# Editing an antibody against a clostridial AraC family regulator

The target was an AraC family transcriptional regulator from Clostridia, possibly a single domain of it. Its site combined helical surface and neighbouring loops with the C-terminal tail, offering both hydrophobic and positively charged side chains.

Target sequence: MKNQKHTVRKVIDYIEEHLEEELNLEQIAEHAGYSRFHLNRIFMDETGGTIHKYVQERRLTMAAEKLVDTDMDITQIAYDVGYQSQQAFSLAFKQVYLCPPGAYRKRGIYQPAKKRIQMHQASCFTVYGVCDRMGGIAA

Starting antibody variable domains: VH: QVQLVQSGAEVKKPGSSVKVSCKASGYIFTDYVMSWVRQAPGQGLEWIGGIDPENGKTNYNAKFQGRVTITVDKSTTTAYMELSSLRSEDTAVYFCARHPPLGPPNAMDVWGQGTTVTVSS VL: DIQMTQSPSSLSASVGDRVTITCKASQSIYLVLAWYQQKPGKAPKFLIYAASKLQSGVPDRFSGSGSGTDFTLTISSLQPEDFATYFCQQGWLYPLTFGQGTKLEIK

Folding the sequences together gives this model.
Amino acid sequence: MKNQKHTVRKVIDYIEEHLEEELNLEQIAEHAGYSRFHLNRIFMDETGGTIHKYVQERRLTMAAEKLVDTDMDITQIAYDVGYQSQQAFSLAFKQVYLCPPGAYRKRGIYQPAKKRIQMHQASCFTVYGVCDRMGGIAA
Amino acid sequence: QVQLVQSGAEVKKPGSSVKVSCKASGYIFTDYVMSWVRQAPGQGLEWIGGIDPENGKTNYNAKFQGRVTITVDKSTTTAYMELSSLRSEDTAVYFCARHPPLGPPNAMDVWGQGTTVTVSS
Amino acid sequence: DIQMTQSPSSLSASVGDRVTITCKASQSIYLVLAWYQQKPGKAPKFLIYAASKLQSGVPDRFSGSGSGTDFTLTISSLQPEDFATYFCQQGWLYPLTFGQGTKLEIK
Repeated sequence: MKNQKHTVRKVIDYIEEHLEEELNLEQIAEHAGYSRFHLNRIFMDETGGTIHKYVQERRLTMAAEKLVDTDMDITQIAYDVGYQSQQAFSLAFKQVYLCPPGAYRKRGIYQPAKKRIQMHQASCFTVYGVCDRMGGIAA
Repeated sequence: QVQLVQSGAEVKKPGSSVKVSCKASGYIFTDYVMSWVRQAPGQGLEWIGGIDPENGKTNYNAKFQGRVTITVDKSTTTAYMELSSLRSEDTAVYFCARHPPLGPPNAMDVWGQGTTVTVSS
Repeated sequence: DIQMTQSPSSLSASVGDRVTITCKASQSIYLVLAWYQQKPGKAPKFLIYAASKLQSGVPDRFSGSGSGTDFTLTISSLQPEDFATYFCQQGWLYPLTFGQGTKLEIK
């Protein structure tokens, strides 16, 4: 149980550090020291979603921010967030944001589709006050 | 068992302020934007504004800009909406509603029960 | 601001009827449209997002369609619990705006 939370935190940290690079489940599993199947199960148990979906949604969220905050070419944004073509990027973007990337840019309002998952370190003692590793919790 | 529970009904005089609370439970509070929507008697729905609890960023309907303040307390997973300089036309039911963290922005999947605010002399 | 116009404003129907409610946006909102059901004294209940995708737990007699400016909510076989007011809502631009509502009443 606590070993699973620690593993998921390391996986999330690794994913977040490599979102703009080529990143696949095999690389993530090798970094974590687990099989793809076992790691995906642990990640689902702790987060409620698959690693693949987390990576995809995080990348699309980064792309949305770049669309609003920069003048970068949409093609360059697609490659920077790990897509193999603008066409693949645009399709995935439409599925999540429900509009083409160009329309999203013209809208000029950024909203994240998926935020970084925060995992708390088990060794933090609450008796000494609020720990920075305790994120916002509903319930 | 995602739940938004709002504070009780308020009766206010014109010119005063009201602060409505919305206690969230059953989900990660900082993953969802919280919006406030009101409904005057026999009328439709009107968006007041919203807040991202992670960073405190707010967006307000210009109609209310300058009179409304939306805040959060992460430690209690509670959102607040304060409306000042109340007028009789501010009499309404005020709802909090959260936005899903995935998919299209600005759809509201869970609503509070509503808080009736009555502004009368 | 994006105006959302619903038709009809009110509608009388019988249990078992097929009902269609339309929603028109004053400019393209692509697919960024939601539908809500509201009963008297209650908060709105989320039905449909992304113009056509049903929220978990919503009966499949409800369906949504459309894109751009023209959207439709359909109830294929009306049930007694479906008599309520229905709202569309655009999420494309701030301020978020709702249609004026369609009151669905029992005949």

Every structure and outcome here came from computation, and no binding was measured. Numbering runs sequentially along each chain. Antibody residues are marked heavy or light, and CDR denotes a complementarity-determining loop. Each trial was compared with the working design, the best so far.

## Trial 1

Heavy tyrosine 27 was changed to tryptophan and heavy proline 105 to arginine. The tyrosine had rested on target Ala138, sharing a backbone hydrogen bond, while the proline had grazed target Tyr97 and Gln111.

The pair was predicted to be neutral and was not kept. Tryptophan preserved the bond without the packing, and arginine hydrogen-bonded to the backbone of target Pro112, so gain and loss may have cancelled.

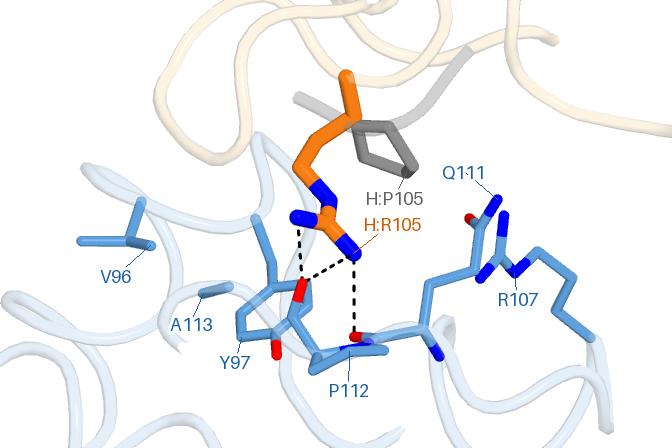
Heavy proline 105 to arginine near target Gln111 and Pro112, with the old side chain gray, the new one orange and target residues blue. These views use one predicted model apiece and draw its polar contacts as dashes; only those that persist from model to model count as bonds in the text.

## Trial 2

This trial changed heavy threonine 30 to glutamate and heavy asparagine 106 to histidine. The threonine's backbone had hydrogen-bonded to target Lys115, and the asparagine to target Gln111.

Together they were predicted to be harmful. The antibody shifted, and although glutamate retained the backbone bond, histidine merely brushed target Leu98. Losing the asparagine's polar contact was one plausible cause.

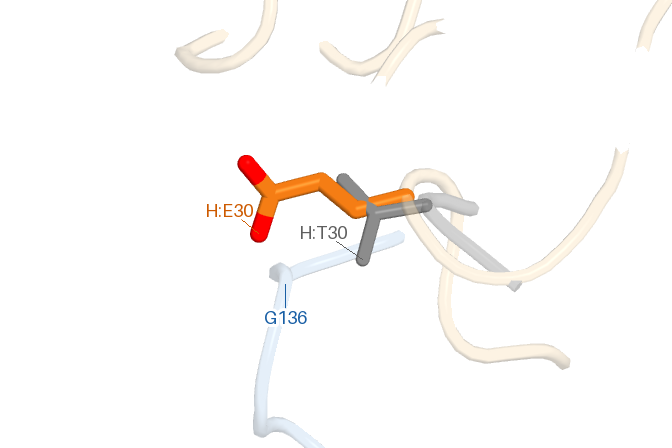
Heavy threonine 30 to glutamate near target Gly136, with the old antibody laid onto the new pose.

## Trial 3

The edits were heavy tyrosine 27 to threonine and light tyrosine 30 to lysine. The former had contacted target Ala138, and the latter had covered target Cys99, Pro100 and Ala103.

The combination was predicted to be strongly deleterious, and no reliable complex emerged. A flexible, charged lysine probably suited that nonpolar patch less than a flat ring did, though either edit could have contributed.

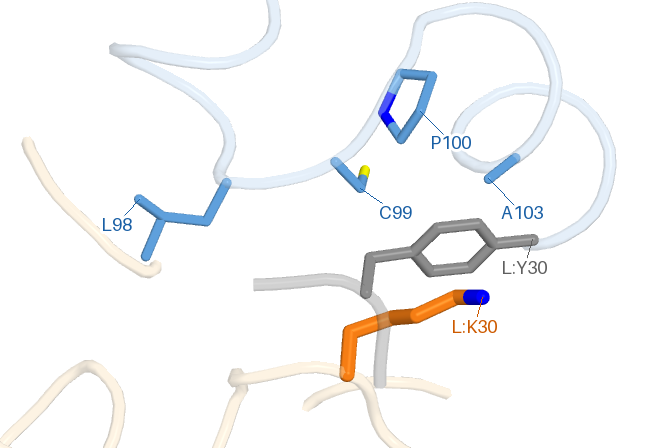
Light tyrosine 30 to lysine beside target Cys99, Pro100 and Ala103.

## Trial 4

In CDR-H3, heavy glycine 103 went to proline and heavy proline 105 to serine. The glycine had only skimmed target Val96, and the old proline target Tyr97 and Gln111.

These edits were predicted to be beneficial, and both entered the working design. In a shifted pose, heavy Pro103 settled against target Leu98, which heavy Ser105 grazed, and the unchanged heavy Pro104 gained target Val96 and Ala113. Because proline restricts the backbone, relocating it may have shaped the loop to fit this hydrophobic surface.

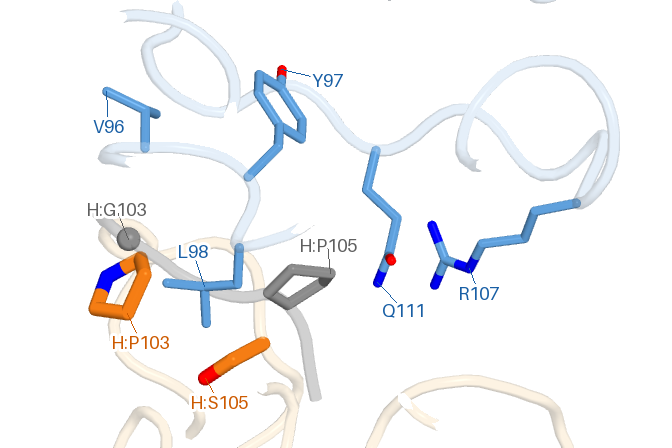
Heavy glycine 103 to proline and proline 105 to serine near target Val96, Tyr97 and Leu98.

## Trial 5

Heavy aspartate 52 was changed to proline and light leucine 31 to asparagine. The aspartate had formed a salt bridge with target Lys115, while the leucine had lightly touched target Leu98.

This was predicted to be very harmful, leaving the antibody's placement uncertain. Proline could not pair with lysine and may have distorted CDR-H2, while asparagine put a polar group near a hydrophobic one.

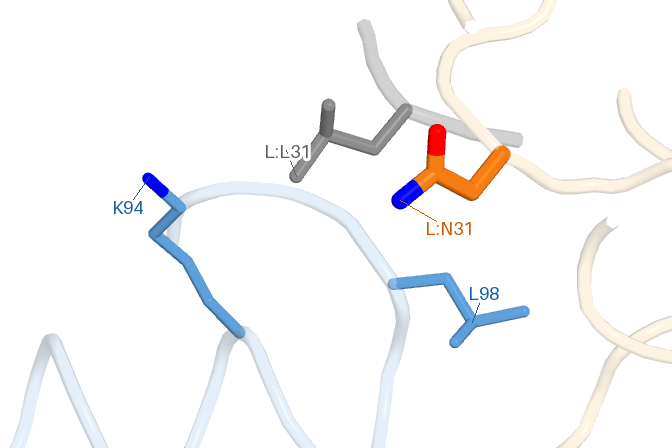
Light leucine 31 to asparagine near target Lys94 and Leu98.

## Trial 6

Light tyrosine 30 and light leucine 31 were both changed to isoleucine. The tyrosine had lain across target Cys99, Pro100 and Ala103, with the leucine just reaching target Leu98.

The double edit was predicted to be severely deleterious and yielded no dependable pose. Hydrophobicity alone seemed insufficient, perhaps because isoleucine branches close to the backbone and lacks a ring's broad face.

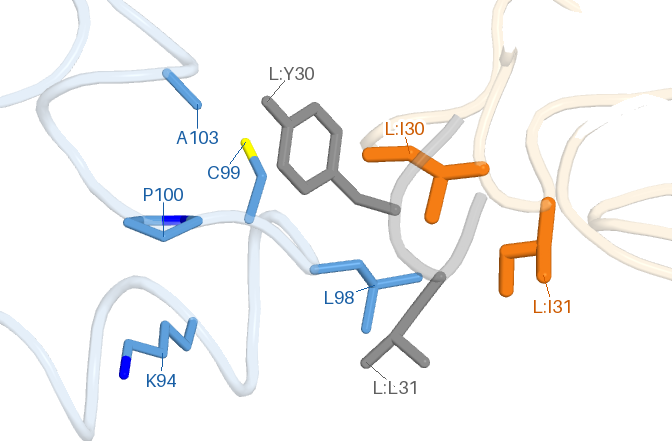
Light tyrosine 30 and leucine 31 to isoleucine beside target Leu98, Cys99 and Pro100.

## Trial 7

Next came heavy aspartate 52 to phenylalanine and heavy proline 101 to lysine. The aspartate had paired with target Lys115, and the proline had brushed target Pro112 and Ala113.

The result was predicted to be deleterious. Both new residues leaned on target Pro112, but the pose moved, losing the salt bridge, heavy Thr30's bond to target Lys115 and some CDR-H3 packing. Removing a negative charge and adding a positive one likely fitted poorly near that target lysine.

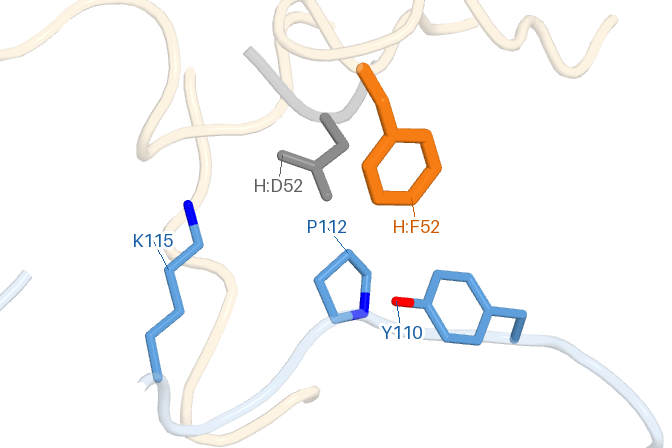
Heavy aspartate 52 to phenylalanine near target Tyr110, Pro112 and Lys115.

## Trial 8

Heavy proline 101 went to valine and light tyrosine 30 to alanine. The proline had made marginal contact with target Pro112 and Ala113, whereas the tyrosine had covered the patch around target Pro100.

The pair was predicted to be highly harmful. Valine remained peripheral, alanine scarcely reached target Leu98 and Cys99, and the shifted pose lacked light Tyr94's hydrogen bond to target Gln111. Removing the ring seemed the likelier cause.

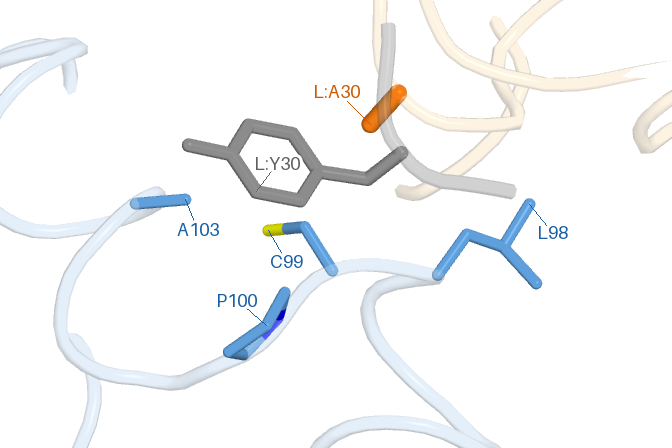
Light tyrosine 30 to alanine beside target Cys99, Pro100 and Ala103.

## Trial 9

This trial changed heavy proline 101 to serine and light leucine 93 to glutamine. Both had made only glancing contacts, the proline with target Pro112 and Ala113, the leucine with target Arg107 and Ile109.

Predicted to be harmless but no better, the edits were set aside. Both residues stayed peripheral, which may explain the tolerance. As the pose moved, light Gly91 gained a backbone hydrogen bond to target Arg107, and light Tyr94 lost its bond to target Gln111.

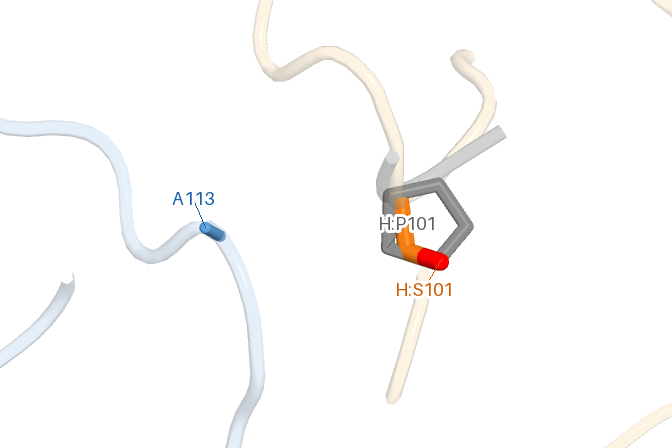
Heavy proline 101 to serine near target Ala113.

## Trial 10

The edits were heavy leucine 102 to isoleucine and heavy proline 104 to alanine. The leucine had pressed against target Glu57 and Ala113, and the proline against target Val96, Tyr97 and Ala113.

They were predicted to be harmful. In the altered pose, isoleucine found no consistent partner, alanine met target Tyr97 and Leu98, and heavy Pro103 traded target Leu98 for Ala113. The smaller, less constrained alanine may have loosened the loop's fit, though its effect was not isolated.

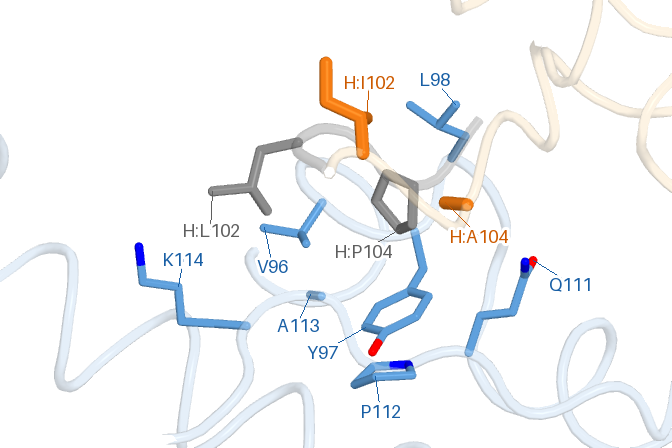
Heavy proline 104 to alanine and leucine 102 to isoleucine near target Val96, Tyr97 and Ala113.

## Trial 11

Heavy isoleucine 28 was changed to threonine and heavy serine 105 back to proline. The isoleucine had lacked a stable contact, and the serine had grazed target Leu98.

This combination was predicted to be deleterious. Neither new residue engaged the target much, but heavy Pro103 and Pro104 lost the packing gained in trial 4. That suggested heavy position 105 acted through loop shape.

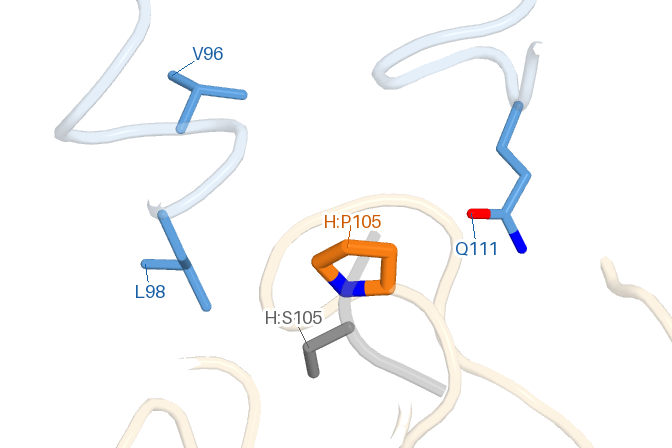
Heavy serine 105 to proline near target Val96, Leu98 and Gln111.

## Trial 12

A single edit took heavy asparagine 106 to histidine. The asparagine had hydrogen-bonded to target Gln111.

The edit was predicted to be harmful. Histidine kept that bond and added packing, while the pose shifted and light Tyr94 lost its bond to the same glutamine. The ring may have crowded this spot, but the contacts did not clearly explain the result.

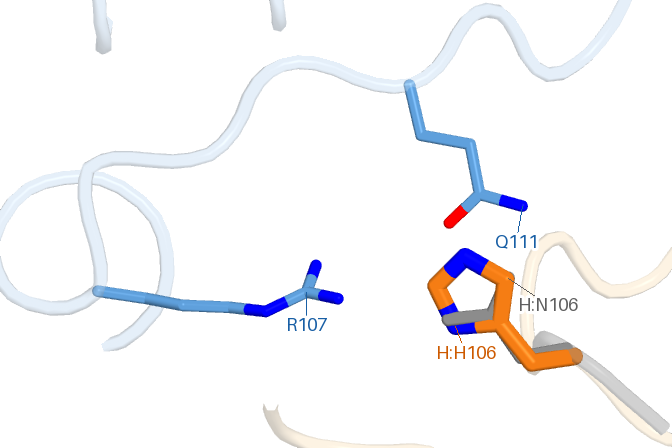
Heavy asparagine 106 to histidine beside target Arg107 and Gln111.

## Trial 13

Heavy proline 104 was changed to threonine. The proline had nestled among target Val96, Tyr97 and Ala113.

Threonine was predicted to be helpful and joined the working design. It still lay against target Tyr97 and Ala113 and now hydrogen-bonded to the backbone of target Val96. Unlike proline, threonine can donate such a bond, which perhaps outweighed the contacts that heavy Thr30 and Leu102 lost as the pose adjusted.

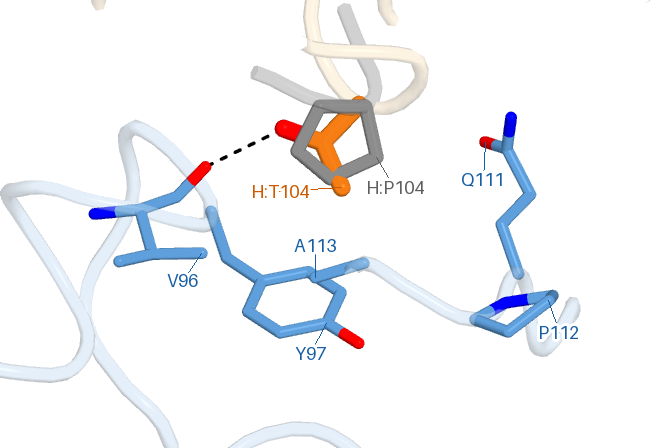
Heavy proline 104 to threonine among target Val96, Tyr97 and Ala113.

## Trial 14

Here the edit was heavy asparagine 106 to aspartate, replacing the amide that had bonded to target Gln111.

It was predicted to be strongly deleterious, and the complex could not be modelled reliably. Aspartate has nearly the same shape, so the likely trouble was its charge or the missing side-chain hydrogen-bond donor.

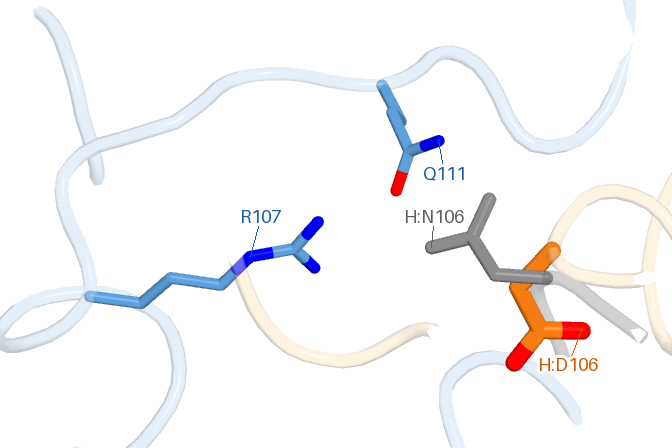
Heavy asparagine 106 to aspartate beside target Arg107 and Gln111.

## Trial 15

Heavy threonine 104 went back to proline, and light valine 32 to tryptophan. The threonine had bonded to target Val96 and touched target Tyr97 and Ala113, while the valine had rested on target Leu98.

The pair was predicted to be beneficial and was carried forward. Tryptophan spanned target Leu98, Tyr104 and Arg107 and hydrogen-bonded to the backbone of target Tyr97. Proline resumed its earlier packing, and heavy Thr30, Leu102 and Pro103 regained contacts, although light Leu31 lost a backbone bond to target Leu98. Only the tryptophan separated this design from that of trial 4, so its large ring, combining surface with a hydrogen-bond donor, probably supplied the gain.

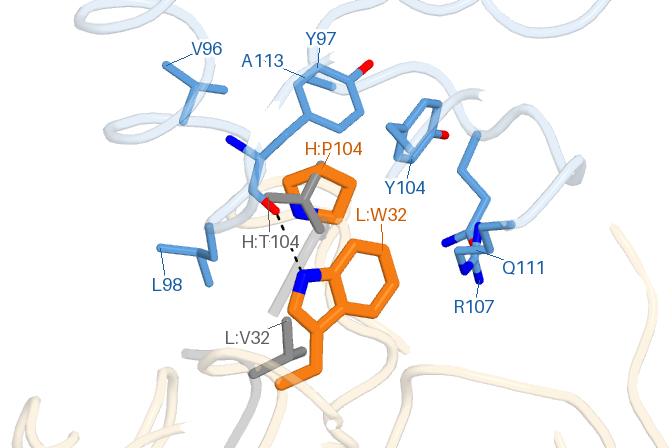
Heavy threonine 104 to proline and light valine 32 to tryptophan near target Tyr97, Leu98, Tyr104 and Arg107.

## Trial 16

This trial changed heavy proline 104 to glycine and light tyrosine 30 to glutamine. The proline had contacted target Val96, Tyr97 and Ala113, and the tyrosine target Cys99, Pro100 and Ala103.

These edits were predicted to be very harmful, with no trustworthy arrangement of the complex. Replacing both rings with flexible residues plausibly undermined two hydrophobic contacts at once.

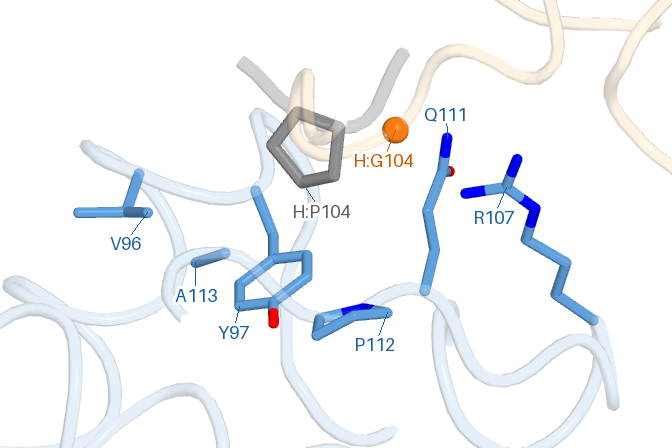
Heavy proline 104 to glycine among target Val96, Tyr97 and Ala113.

## Trial 17

Heavy phenylalanine 29 was changed to isoleucine. Its ring had touched target Ala139 at the tail's tip.

The edit was predicted to be neutral and was not adopted. Isoleucine instead shared a backbone hydrogen bond with target Ile137, suggesting that the tail could accommodate either residue.

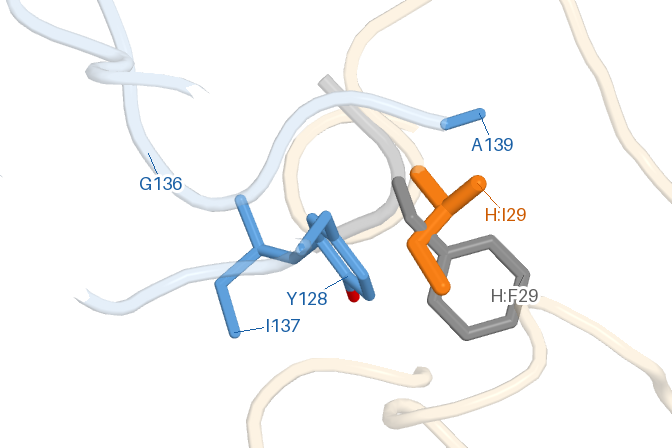
Heavy phenylalanine 29 to isoleucine near target Ile137 and Ala139.

## The overall best design

The design from trial 15 was predicted to be far better than the start. It carried heavy glycine 103 to proline, heavy proline 105 to serine and light valine 32 to tryptophan.

Final sequences: VH: QVQLVQSGAEVKKPGSSVKVSCKASGYIFTDYVMSWVRQAPGQGLEWIGGIDPENGKTNYNAKFQGRVTITVDKSTTTAYMELSSLRSEDTAVYFCARHPPLPPSNAMDVWGQGTTVTVSS VL: DIQMTQSPSSLSASVGDRVTITCKASQSIYLWLAWYQQKPGKAPKFLIYAASKLQSGVPDRFSGSGSGTDFTLTISSLQPEDFATYFCQQGWLYPLTFGQGTKLEIK

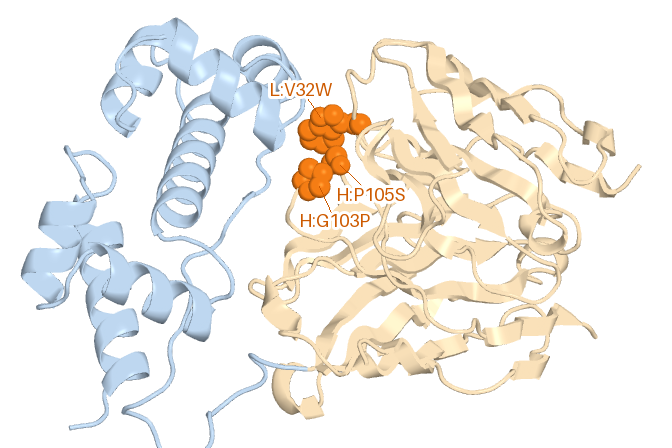
The final complex, with the target pale blue, the antibody pale orange and side chains differing from the start as orange spheres.

## What this target wants from a binder

The predictions favored aromatic light-chain residues over the surface around target Leu98 and Ala103. Light Trp32 supplied broad packing and a hydrogen bond, alongside light Tyr30 and the unedited light Trp92. Every trial replacing light Tyr30 fared far worse, although each included a second edit.

In CDR-H3, they favored heavy Pro103 with Ser105, and proline or threonine at heavy position 104 against target Val96, Tyr97 and Ala113. Threonine won the direct comparison but was never tried with light Trp32. The preferred polar contacts were a small neutral amide, heavy Asn106, for target Gln111, and the acidic heavy Asp52 for target Lys115, joined by the unedited heavy Glu54.

The predictions argued against histidine or aspartate at heavy position 106. On the less certain evidence of paired edits, they also discouraged alanine or glycine at heavy 104, restoring proline at heavy 105, and giving up either the charge of heavy Asp52 or the ring of light Tyr30.